# Mutating a helical minibinder against an Ancylostoma ankyrin repeat protein

The surface this binder covers, on an ankyrin repeat protein from Ancylostoma, is a largely hydrophobic helical patch bordered by acidic side chains and polar loops. The 65-residue minibinder lays two helices across it.

Target sequence: MVDQQDNNQETPMHLVCHNGYMEAVSLLHEFGARLDILDEEERVSLHRAASEGQTAVVRQLVKWDKRLMVHKDEHGNTPLHLAAEYGKGLCYE

Starting binder: MAERIRAAIRELEALVRELEREVDAVKSSGSGSSSSRRRISKIRSKIPILRRFIALFKRRLRALQ

In silico complex, binder last:
């Protein structure tokens, strides 16, 4: 199952977005990986990419579903908040 | 298409290797405590999931060739 969660409620998509693996991100998405599954911190994959400054992944995820940009994790942070925290420059356009 | 699938496989294999290295690091620094064993179990739970997708992507690659 493409959205199988591990013991931390992380899907393969969470992991590859966190690590910036663009080709795995694209291919998992082609296999139907959802972008809205929450890990144990209530984070979607976009949060994971933004928190690590994975700019290419962030850009691609926003292209697929820009509504994810307003999703709040368990602390009330959006991916935009986490991207700003990572550095001065935003990962998005 | 085939090149993109090969790249995705390489990325997933690198991730599995990194997770395996993390397990080994915990084993080397840990005293066999229950907290060390719990960490190892959490890391290891990711590996079979990723390997399933590596196998799936390899099947897709063969279908294109």
């Amino acid at each position: 199952m493409v959205d199988q969660q591990d013991n931390n409620q992380e899907t393969p998509m969470h992991l590859v977005c966190h690590n910036g693996y663009m080709e795995a991100v694209s291919l998992l998405h082609e296999f139907g990986a959802r972008l809205d599954i929450l890990d144990e911190e209530e984070r979607v994959s976009l949060h994971r990419a933004a928190s690590e400054g994975q700019t290419a992944v962030v850009r691609q995820l926003v292209k697929w579903d820009k509504r994810l940009m307003v999703h709040k994790d368990e602390h009330g942070n959006t991916p935009l908040h986490l991207a700003a925290e990572y550095g001065k420059g935003l990962c998005y356009e | 298409m085939a090149e993109r699938i090969r790249a995705a496989i390489r990325e997933l294999e690198a991730l599995v290797r990194e997770l395996e290295r993390e397990v080994d690091a915990v084993k080397s620094s840990g005293s066999g405590s229950s907290s060390s064993r719990r960490r190892i179990s959490k890391i290891r739970s990711k590996i079979p999931i990723l390997r399933r997708f590596i196998a799936l992507f390899k099947r897709r690659l063969r279908a294109l060739q």

Every structure and effect here comes from computing and comparing models of the complex, with nothing measured.

At the start, binder helix 1 runs past target Tyr21, Glu23, Ala24 and Leu27. Helix 2 reaches from the target loop around Asp6, over Pro12 and Leu15, to Leu28 and Phe31. Mutations are always in the binder, and each design is compared with its parent, the best design up to that point.

## Design 1: R52Q/F57E

On helix 2, Arg52 hydrogen-bonds to target Gln4, and Phe57 rests against target Leu27, Leu28 and Phe31. If R52Q/F57E is made, the binder is predicted to bind far worse.

The model finds no reliable placement, so there are no new contacts to read. A charge facing that hydrophobic cluster is the likely problem, although R52Q may contribute.

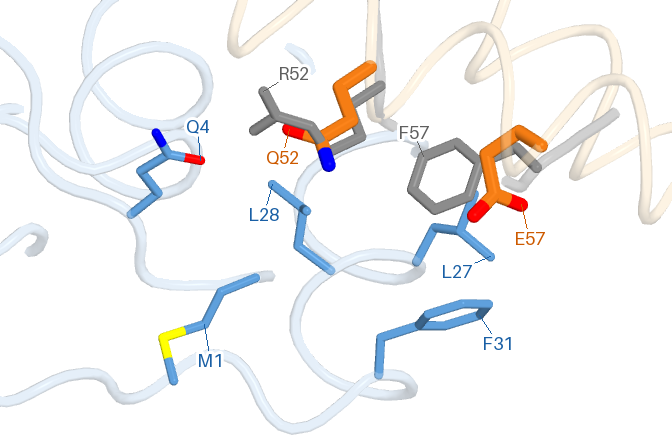
F57E and R52Q near target Met1, Gln4, Leu27, Leu28 and Phe31, with old side chains gray, new ones orange and target residues blue. Each close-up shows one of several predicted models, with close polar atoms joined by dashes; the description keeps to bonds found in a majority of the models.

## Design 2: I49H/R60M

Binder Ile49 sits against target Gln4, Asp6 and Pro12, while Arg60, further along helix 2, leans on target Phe31. This variant's modelled affinity appears far lower than the parent's.

Again the binding arrangement is uncertain. A polar histidine ring may fit poorly where a branched aliphatic side chain meets the target, but its effect cannot be separated from the loss of the arginine.

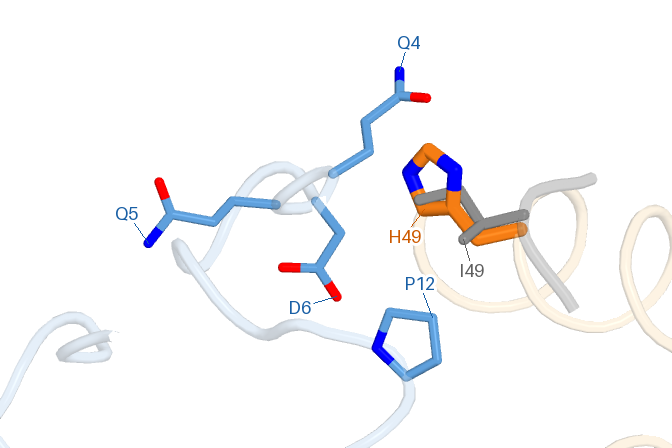
I49H beside target Gln4, Gln5, Asp6 and Pro12.

## Design 3: A7S/R52K

Ala7 on helix 1 touches target Glu23, and binder Arg52 donates a hydrogen bond to target Gln4. Predicted binding after A7S/R52K is about the same.

Ser7 and Lys52 each keep the old contact, probably because serine is still small and lysine is still a long, positive donor. The starting design remains the parent.

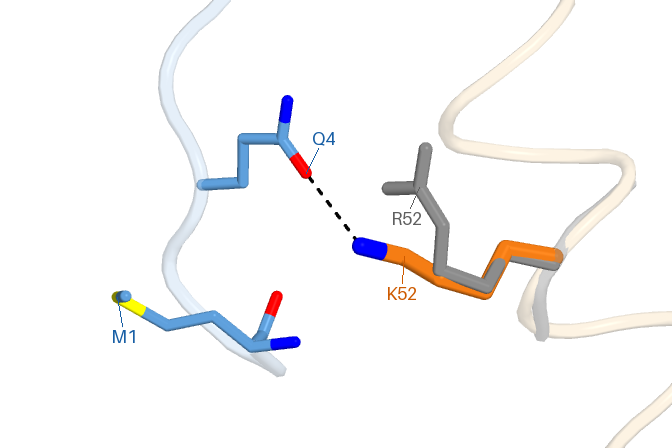
R52K with target Met1 and Gln4.

## Design 4: E11Q/K42R

Glu11 on helix 1 lies against target Tyr21 and Glu23 and hydrogen-bonds to the backbone of target Glu23 and Ala24. Lys42 on helix 2 only grazes target Asn7 and Asn8. With both mutations made, the binder is expected to bind better.

Gln11 keeps those contacts and adds a hydrogen bond to target Glu23, while Arg42 settles against target Asn8. Binder Arg4 loses its salt bridge to target Glu23, and binder Leu15 leaves target Tyr21. Replacing an acid with an amide plausibly relieves repulsion from Glu23, though either mutation could supply the gain. This design becomes the parent.

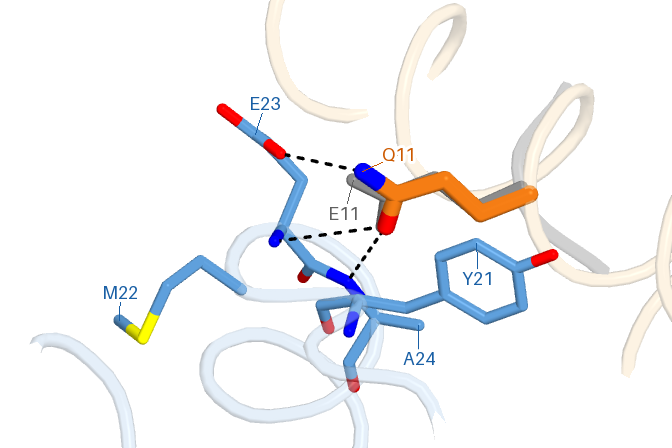
E11Q among target Tyr21, Met22, Glu23 and Ala24.

## Design 5: A7L/R52K

Binder Ala7 still meets target Glu23, and binder Arg52 still bonds to target Gln4. The variant's computed affinity seems about equal to the parent's.

Leu7 and Lys52 take over the same contacts. The larger leucine finds no additional partner, which suggests that position 7 has room but little to gain from it. Neither mutation is kept.

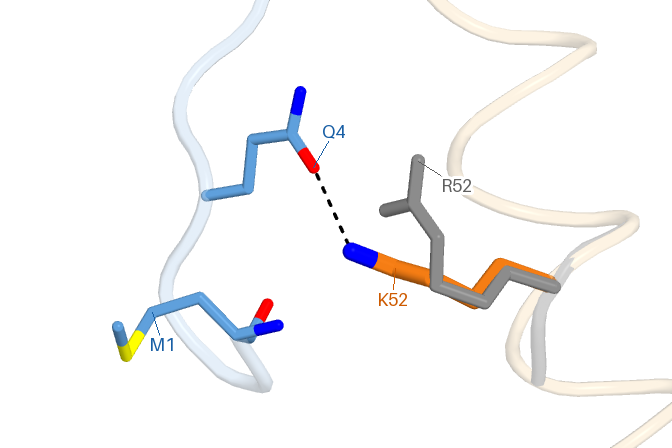
R52K next to target Met1 and Gln4.

## Design 6: L12Q/E18Q

On helix 1, Leu12 contacts target Ala24, and Glu18 just brushes target Asn19 and Tyr21. Binding after L12Q/E18Q is predicted to be much weaker.

Both glutamines touch what their predecessors touch, so the contacts do not explain the drop. One possibility is that position 12 is buried enough for a polar amide to pay a heavy price for leaving water.

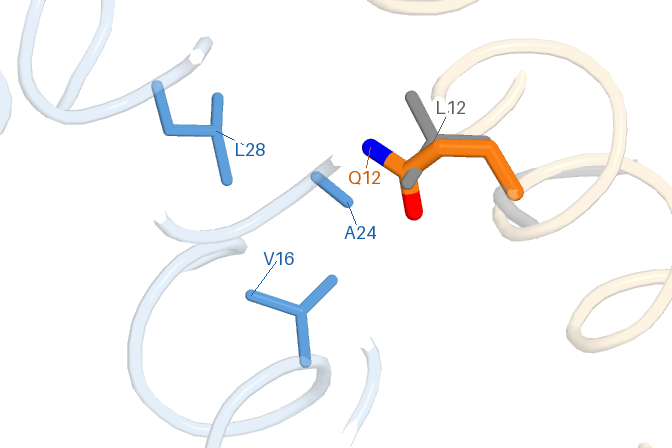
L12Q with target Val16, Ala24 and Leu28.

## Design 7: L15D/F57L

In the parent, binder Leu15 on helix 1 meets the target's own Leu15, and binder Phe57 covers target Leu27, Leu28 and Phe31. If L15D/F57L is made, the model predicts worse binding.

Asp15 touches and hydrogen-bonds to target Tyr21, while Leu57 reaches only target Phe31. The binder shifts: its Ala7 and Ala8 lose target Glu23, and Ala8 also loses target Ala24, as its Ile49 and Arg52 move against target Leu15 and Gln4 respectively. Reduced hydrophobic coverage on both helices probably outweighs the new contacts.

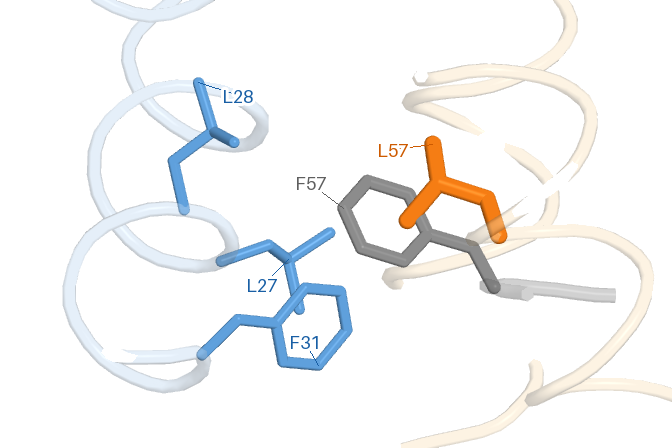
F57L facing target Leu27, Leu28 and Phe31.

## Design 8: E18Q/L19Y

Binder Glu18 is at the fringe of target Asn19 and Tyr21, and its helix 1 neighbour Leu19 has no consistent target contact. Compared with the parent, the variant appears to have higher predicted affinity.

Gln18 now hydrogen-bonds to target Asn19, Tyr19 reaches target Leu15, and binder Leu15 regains target Tyr21. The pair seems to extend the interface along helix 1. E18Q makes no such bond in design 6, so its value may depend on its surroundings. Both mutations are carried forward.

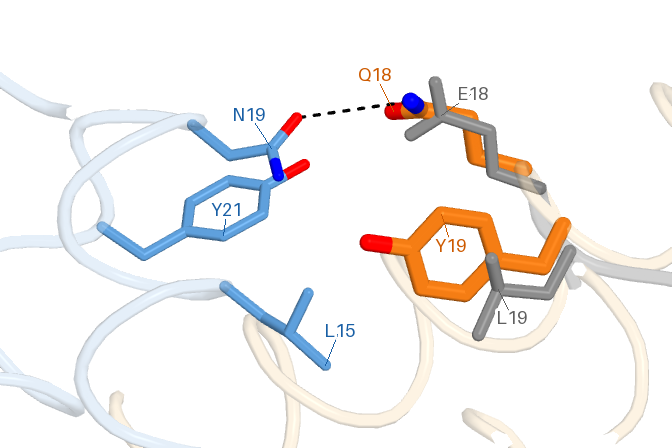
E18Q and L19Y beside target Leu15, Asn19 and Tyr21.

## Design 9: R4A/F53P

Arg4, early in helix 1, hydrogen-bonds to target Ser26 and forms a salt bridge with target Glu30. Phe53 on helix 2 contacts target Val2, Pro12 and Leu28. Modelled binding after R4A/F53P is much stronger.

Ala4 hardly reaches target Glu23, and Pro53 keeps the phenylalanine's partners. Binder Ile49 gains target Thr11 and Leu15, and the hydrogen bond to target Asn8 passes from binder Lys46 to Arg42. Binder Gln11 loses its packing against target Glu23 but keeps its hydrogen bonds.

Proline usually destabilises a helix, so this is surprising. Removing a bulky ring may let helix 2 seat more closely, but this design does not separate the two mutations. It becomes the parent.

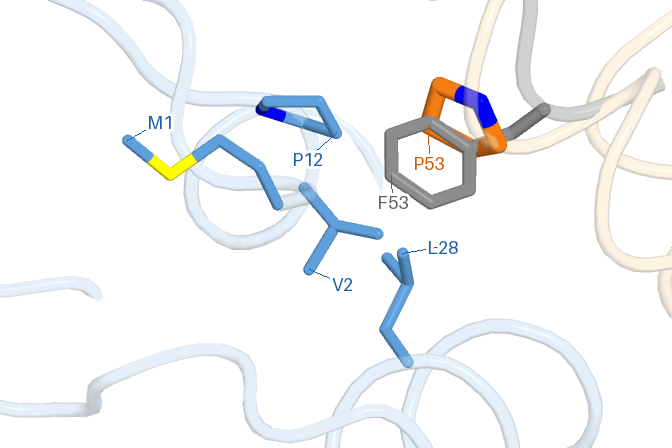
F53P with target Met1, Val2, Pro12 and Leu28.

## Design 10: A7F/F57D

Binder Ala7 lies by target Glu23, and binder Phe57 by target Leu27, Leu28 and Phe31. If A7F/F57D is made, binding is expected to be far worse.

Phe7 retains the Glu23 contact, whereas Asp57 scarcely reaches target Leu27 and Phe31. As in design 1, an acid facing the hydrophobic cluster is the likelier cause, since it covers little of that surface and has no charge there to pair with.

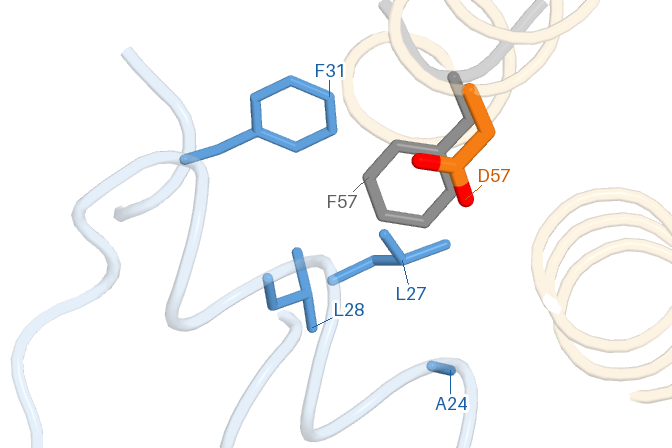
F57D opposite target Ala24, Leu27, Leu28 and Phe31.

## Design 11: A7K/Q11I

Binder Ala7 touches target Glu23. Binder Gln11 rests on target Tyr21 and hydrogen-bonds to target Glu23 and to the backbone of Glu23 and Ala24. The variant's computed affinity looks far lower than the parent's.

Lys7 gains a salt bridge to target Glu23, and Ile11 contacts target Tyr21 and Glu23, but its side chain cannot hydrogen-bond. Binder Ala8 loses target Glu23 and Ala24, and binder Leu12 loses Ala24 too. The backbone bonds probably hold helix 1 in place, and a nearby salt bridge does not seem to replace them.

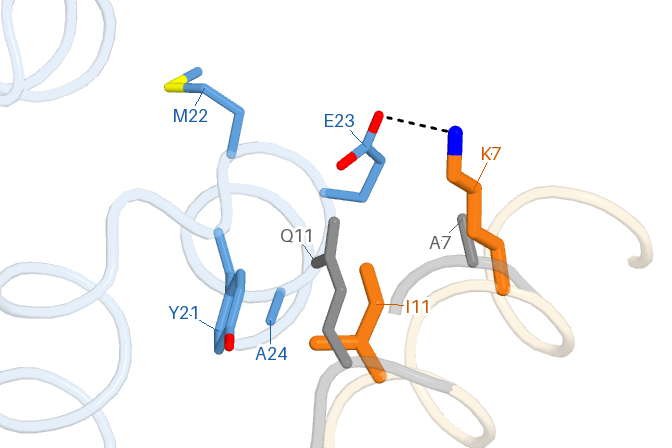
Q11I and A7K near target Tyr21, Met22, Glu23 and Ala24.

## Design 12: G30D/I49V

Gly30, in the binder's connecting loop, has no lasting target contact, while binder Ile49 touches target Gln4, Asp6, Thr11, Pro12 and Leu15. Predicted binding after G30D/I49V is essentially unchanged, and the parent stays.

Val49 gives up target Thr11 and Leu15 and picks up Gln5. A smaller branched hydrophobe apparently does much the same job.

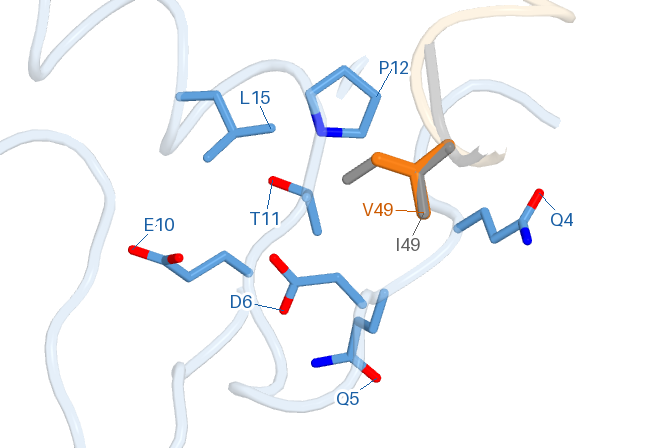
I49V among target Gln4, Gln5, Asp6, Thr11, Pro12 and Leu15.

## Design 13: A2I/I49V

Binder Ala2 sits outside the interface at the start of helix 1, and binder Ile49 lies between the target's Gln4 loop and its Leu15. If A2I/I49V is made, the binder is predicted to bind about equally well.

Ile2 finds no stable partner, and Val49 again meets target Gln4, Gln5, Asp6 and Pro12. This supports the idea that valine is tolerated, though neither mutation is kept.

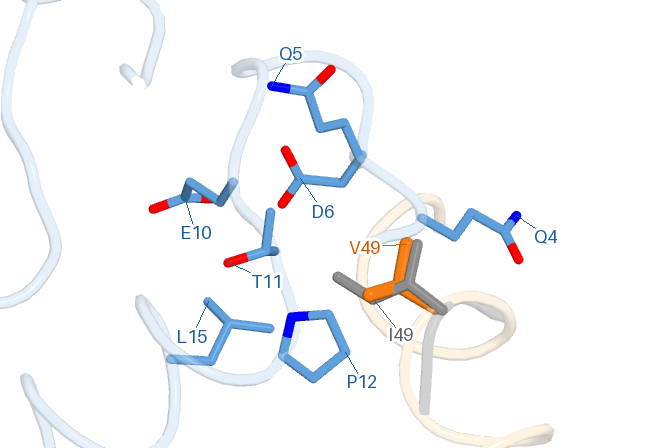
I49V with target Gln4, Gln5, Asp6, Thr11, Pro12 and Leu15.

## Design 14: A4R/D24A

Binder Ala4 only skims target Glu23, and Asp24, late in helix 1, makes no regular target contact. Seemingly, the variant's modelled affinity is about level with that of the parent, which is retained.

Arg4 recovers its hydrogen bond to target Ser26 and salt bridge to target Glu30, and binder Gln11 packs against target Glu23 again. Binder Ala24 stays unengaged. Polar contacts at the rim compete with water, which may be why they add so little.

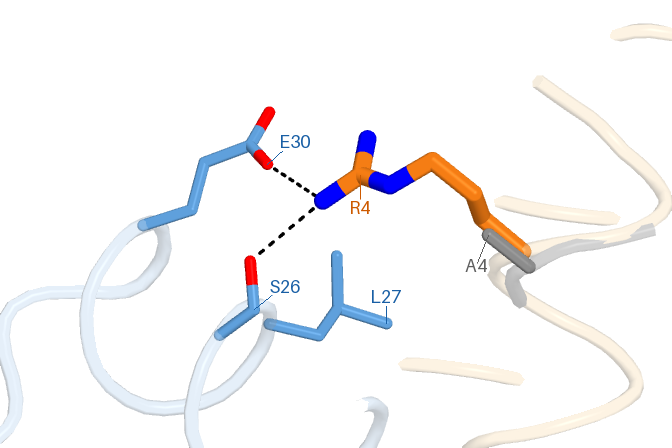
A4R beside target Ser26, Leu27 and Glu30.

## Design 15: A4R/I49V

This pairing changes binder Ala4, at the edge of target Glu23, and binder Ile49, which lies over target Pro12 and its surroundings. Computed binding after A4R/I49V is about the same, so the parent stands.

Arg4 bonds to target Ser26 and Glu30, and Val49 trades target Thr11 and Leu15 for Gln5. Binder Gln11 gains packing on target Glu23 as binder Ala8 loses it. Binder Arg60 loses its own salt bridge to target Glu30, so the arginines may simply be exchanging a partner.

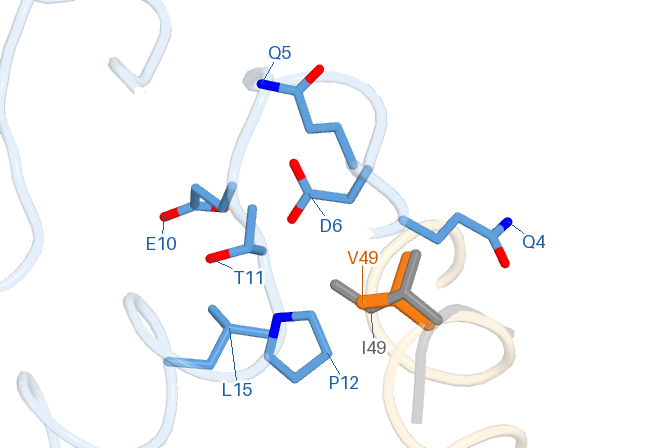
I49V near target Gln4, Gln5, Asp6, Thr11, Pro12 and Leu15.

## Design 16: A4R/V23I

Binder Ala4 has only marginal contact with target Glu23, and Val23 on helix 1 has no steady partner on the target. With A4R/V23I, the binder is expected to bind about as well as the parent, which stays.

Ile23 remains outside the interface. Arg4 again engages target Ser26 and Glu30, and binder Gln11 packs against target Glu23. Meanwhile binder Arg60, Ala8 and Leu15 lose their links to target Glu30, Ala24 and Asn19 respectively. The gains and losses plausibly cancel.

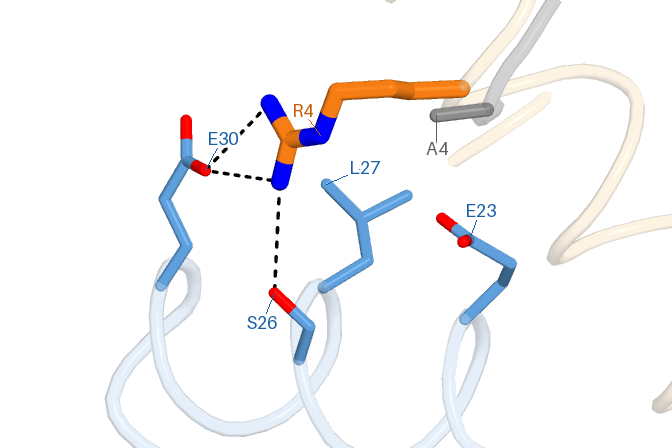
A4R with target Glu23, Ser26, Leu27 and Glu30.

## Design 17: A4K/P53M

Binder Ala4 brushes target Glu23, and binder Pro53 sits against target Val2, Pro12 and Leu28. The variant's predicted affinity appears much like the parent's, and it is not carried forward.

Lys4 is as marginal as alanine, and Met53 keeps the proline's partners. Binder Ile49 loses target Thr11 and Leu15, and binder Leu15 loses target Asn19. Proline itself therefore seems unnecessary. Since designs restoring Arg4 also change little, removal of the phenylalanine ring is a plausible, if indirect, explanation for design 9.

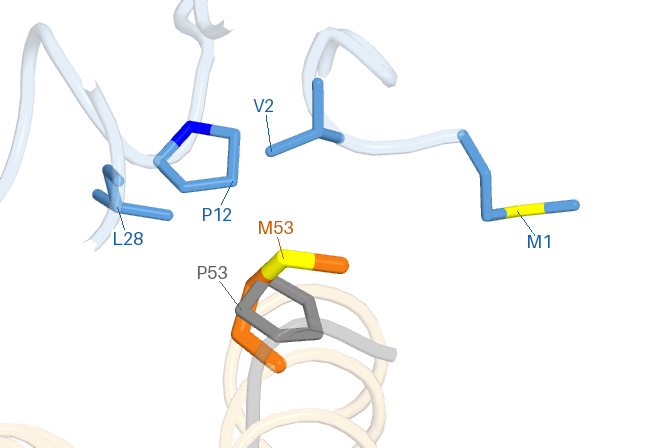
P53M beside target Met1, Val2, Pro12 and Leu28.

## Design 18: S41D/F57W

On helix 2, Ser41 lightly touches target Asn7, and Phe57 covers target Leu27, Leu28 and Phe31. Modelled binding after S41D/F57W is roughly unchanged, leaving the parent in place.

Asp41 remains peripheral, while Trp57 keeps the whole cluster and adds target Ala24. The site seems to accept a larger aromatic without rewarding the extra size.

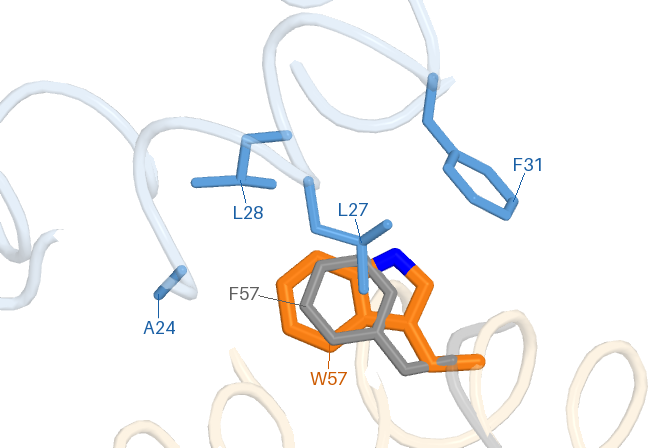
F57W against target Ala24, Leu27, Leu28 and Phe31.

## Design 19: S28A/R37K

Ser28 and Arg37 flank the binder's loop, and neither contacts the target consistently. If S28A/R37K is made, the binder is predicted to bind about equally well.

Ala28 and Lys37 are no more engaged, which probably explains why these conservative mutations matter so little. Neither is kept.

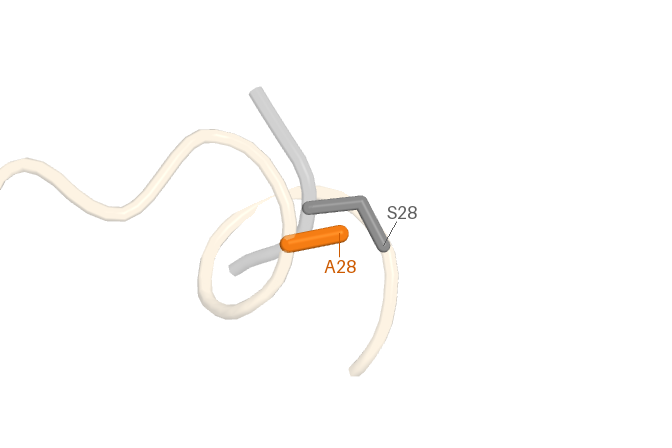
S28A, with no target residue near enough to be drawn.

## The resulting binder

The best design overall is design 9, which carries R4A/E11Q/E18Q/L19Y/K42R/F53P and is predicted to bind far better than the start.

Final binder: MAEAIRAAIRQLEALVRQYEREVDAVKSSGSGSSSSRRRISRIRSKIPILRRPIALFKRRLRALQ

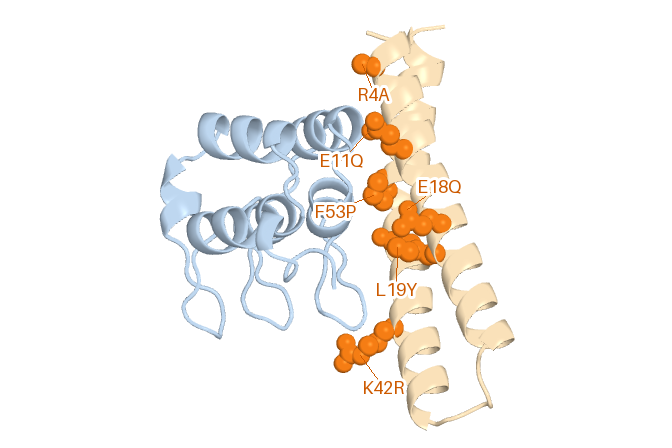
The whole final complex, with the target pale blue, the binder pale orange and side chains that differ from the start as orange spheres.

## What this target wants from a binder

On the hydrophobic patch, the predictions favor an aromatic at binder position 57, either Phe or Trp, over target Leu27, Leu28 and Phe31. They favor Ile or Val at 49 against target Pro12 and the adjoining loop, and the best-performing designs have Pro or Met at 53. Binder Leu12 and Leu15 belong to the same nonpolar face, as do Ile5, Ala8, Leu50 and Leu56, which are never varied.

Around that face, the models favor Gln11 bonding to target Glu23 and the backbone there, and Gln18 together with Tyr19 reaching target Asn19 and Leu15. Basic residues match the acidic border: binder Arg42 pairs with target Glu40, Lys46 with target Asp6 and Glu10, and Arg60 with target Glu30. Binder positions 4 and 7 accept several side chains, and 52 accepts Lys as well as Arg, without a predicted gain.

The predictions argue against an acid at 57, polar residues at 12 or 49, a side chain at 11 that cannot hydrogen-bond, and Asp15 combined with Leu57. Each of these warnings is inferred from paired mutations. Together they favor keeping the hydrophobic patch covered and the target's backbone hydrogen bonds satisfied over adding contacts at the rim.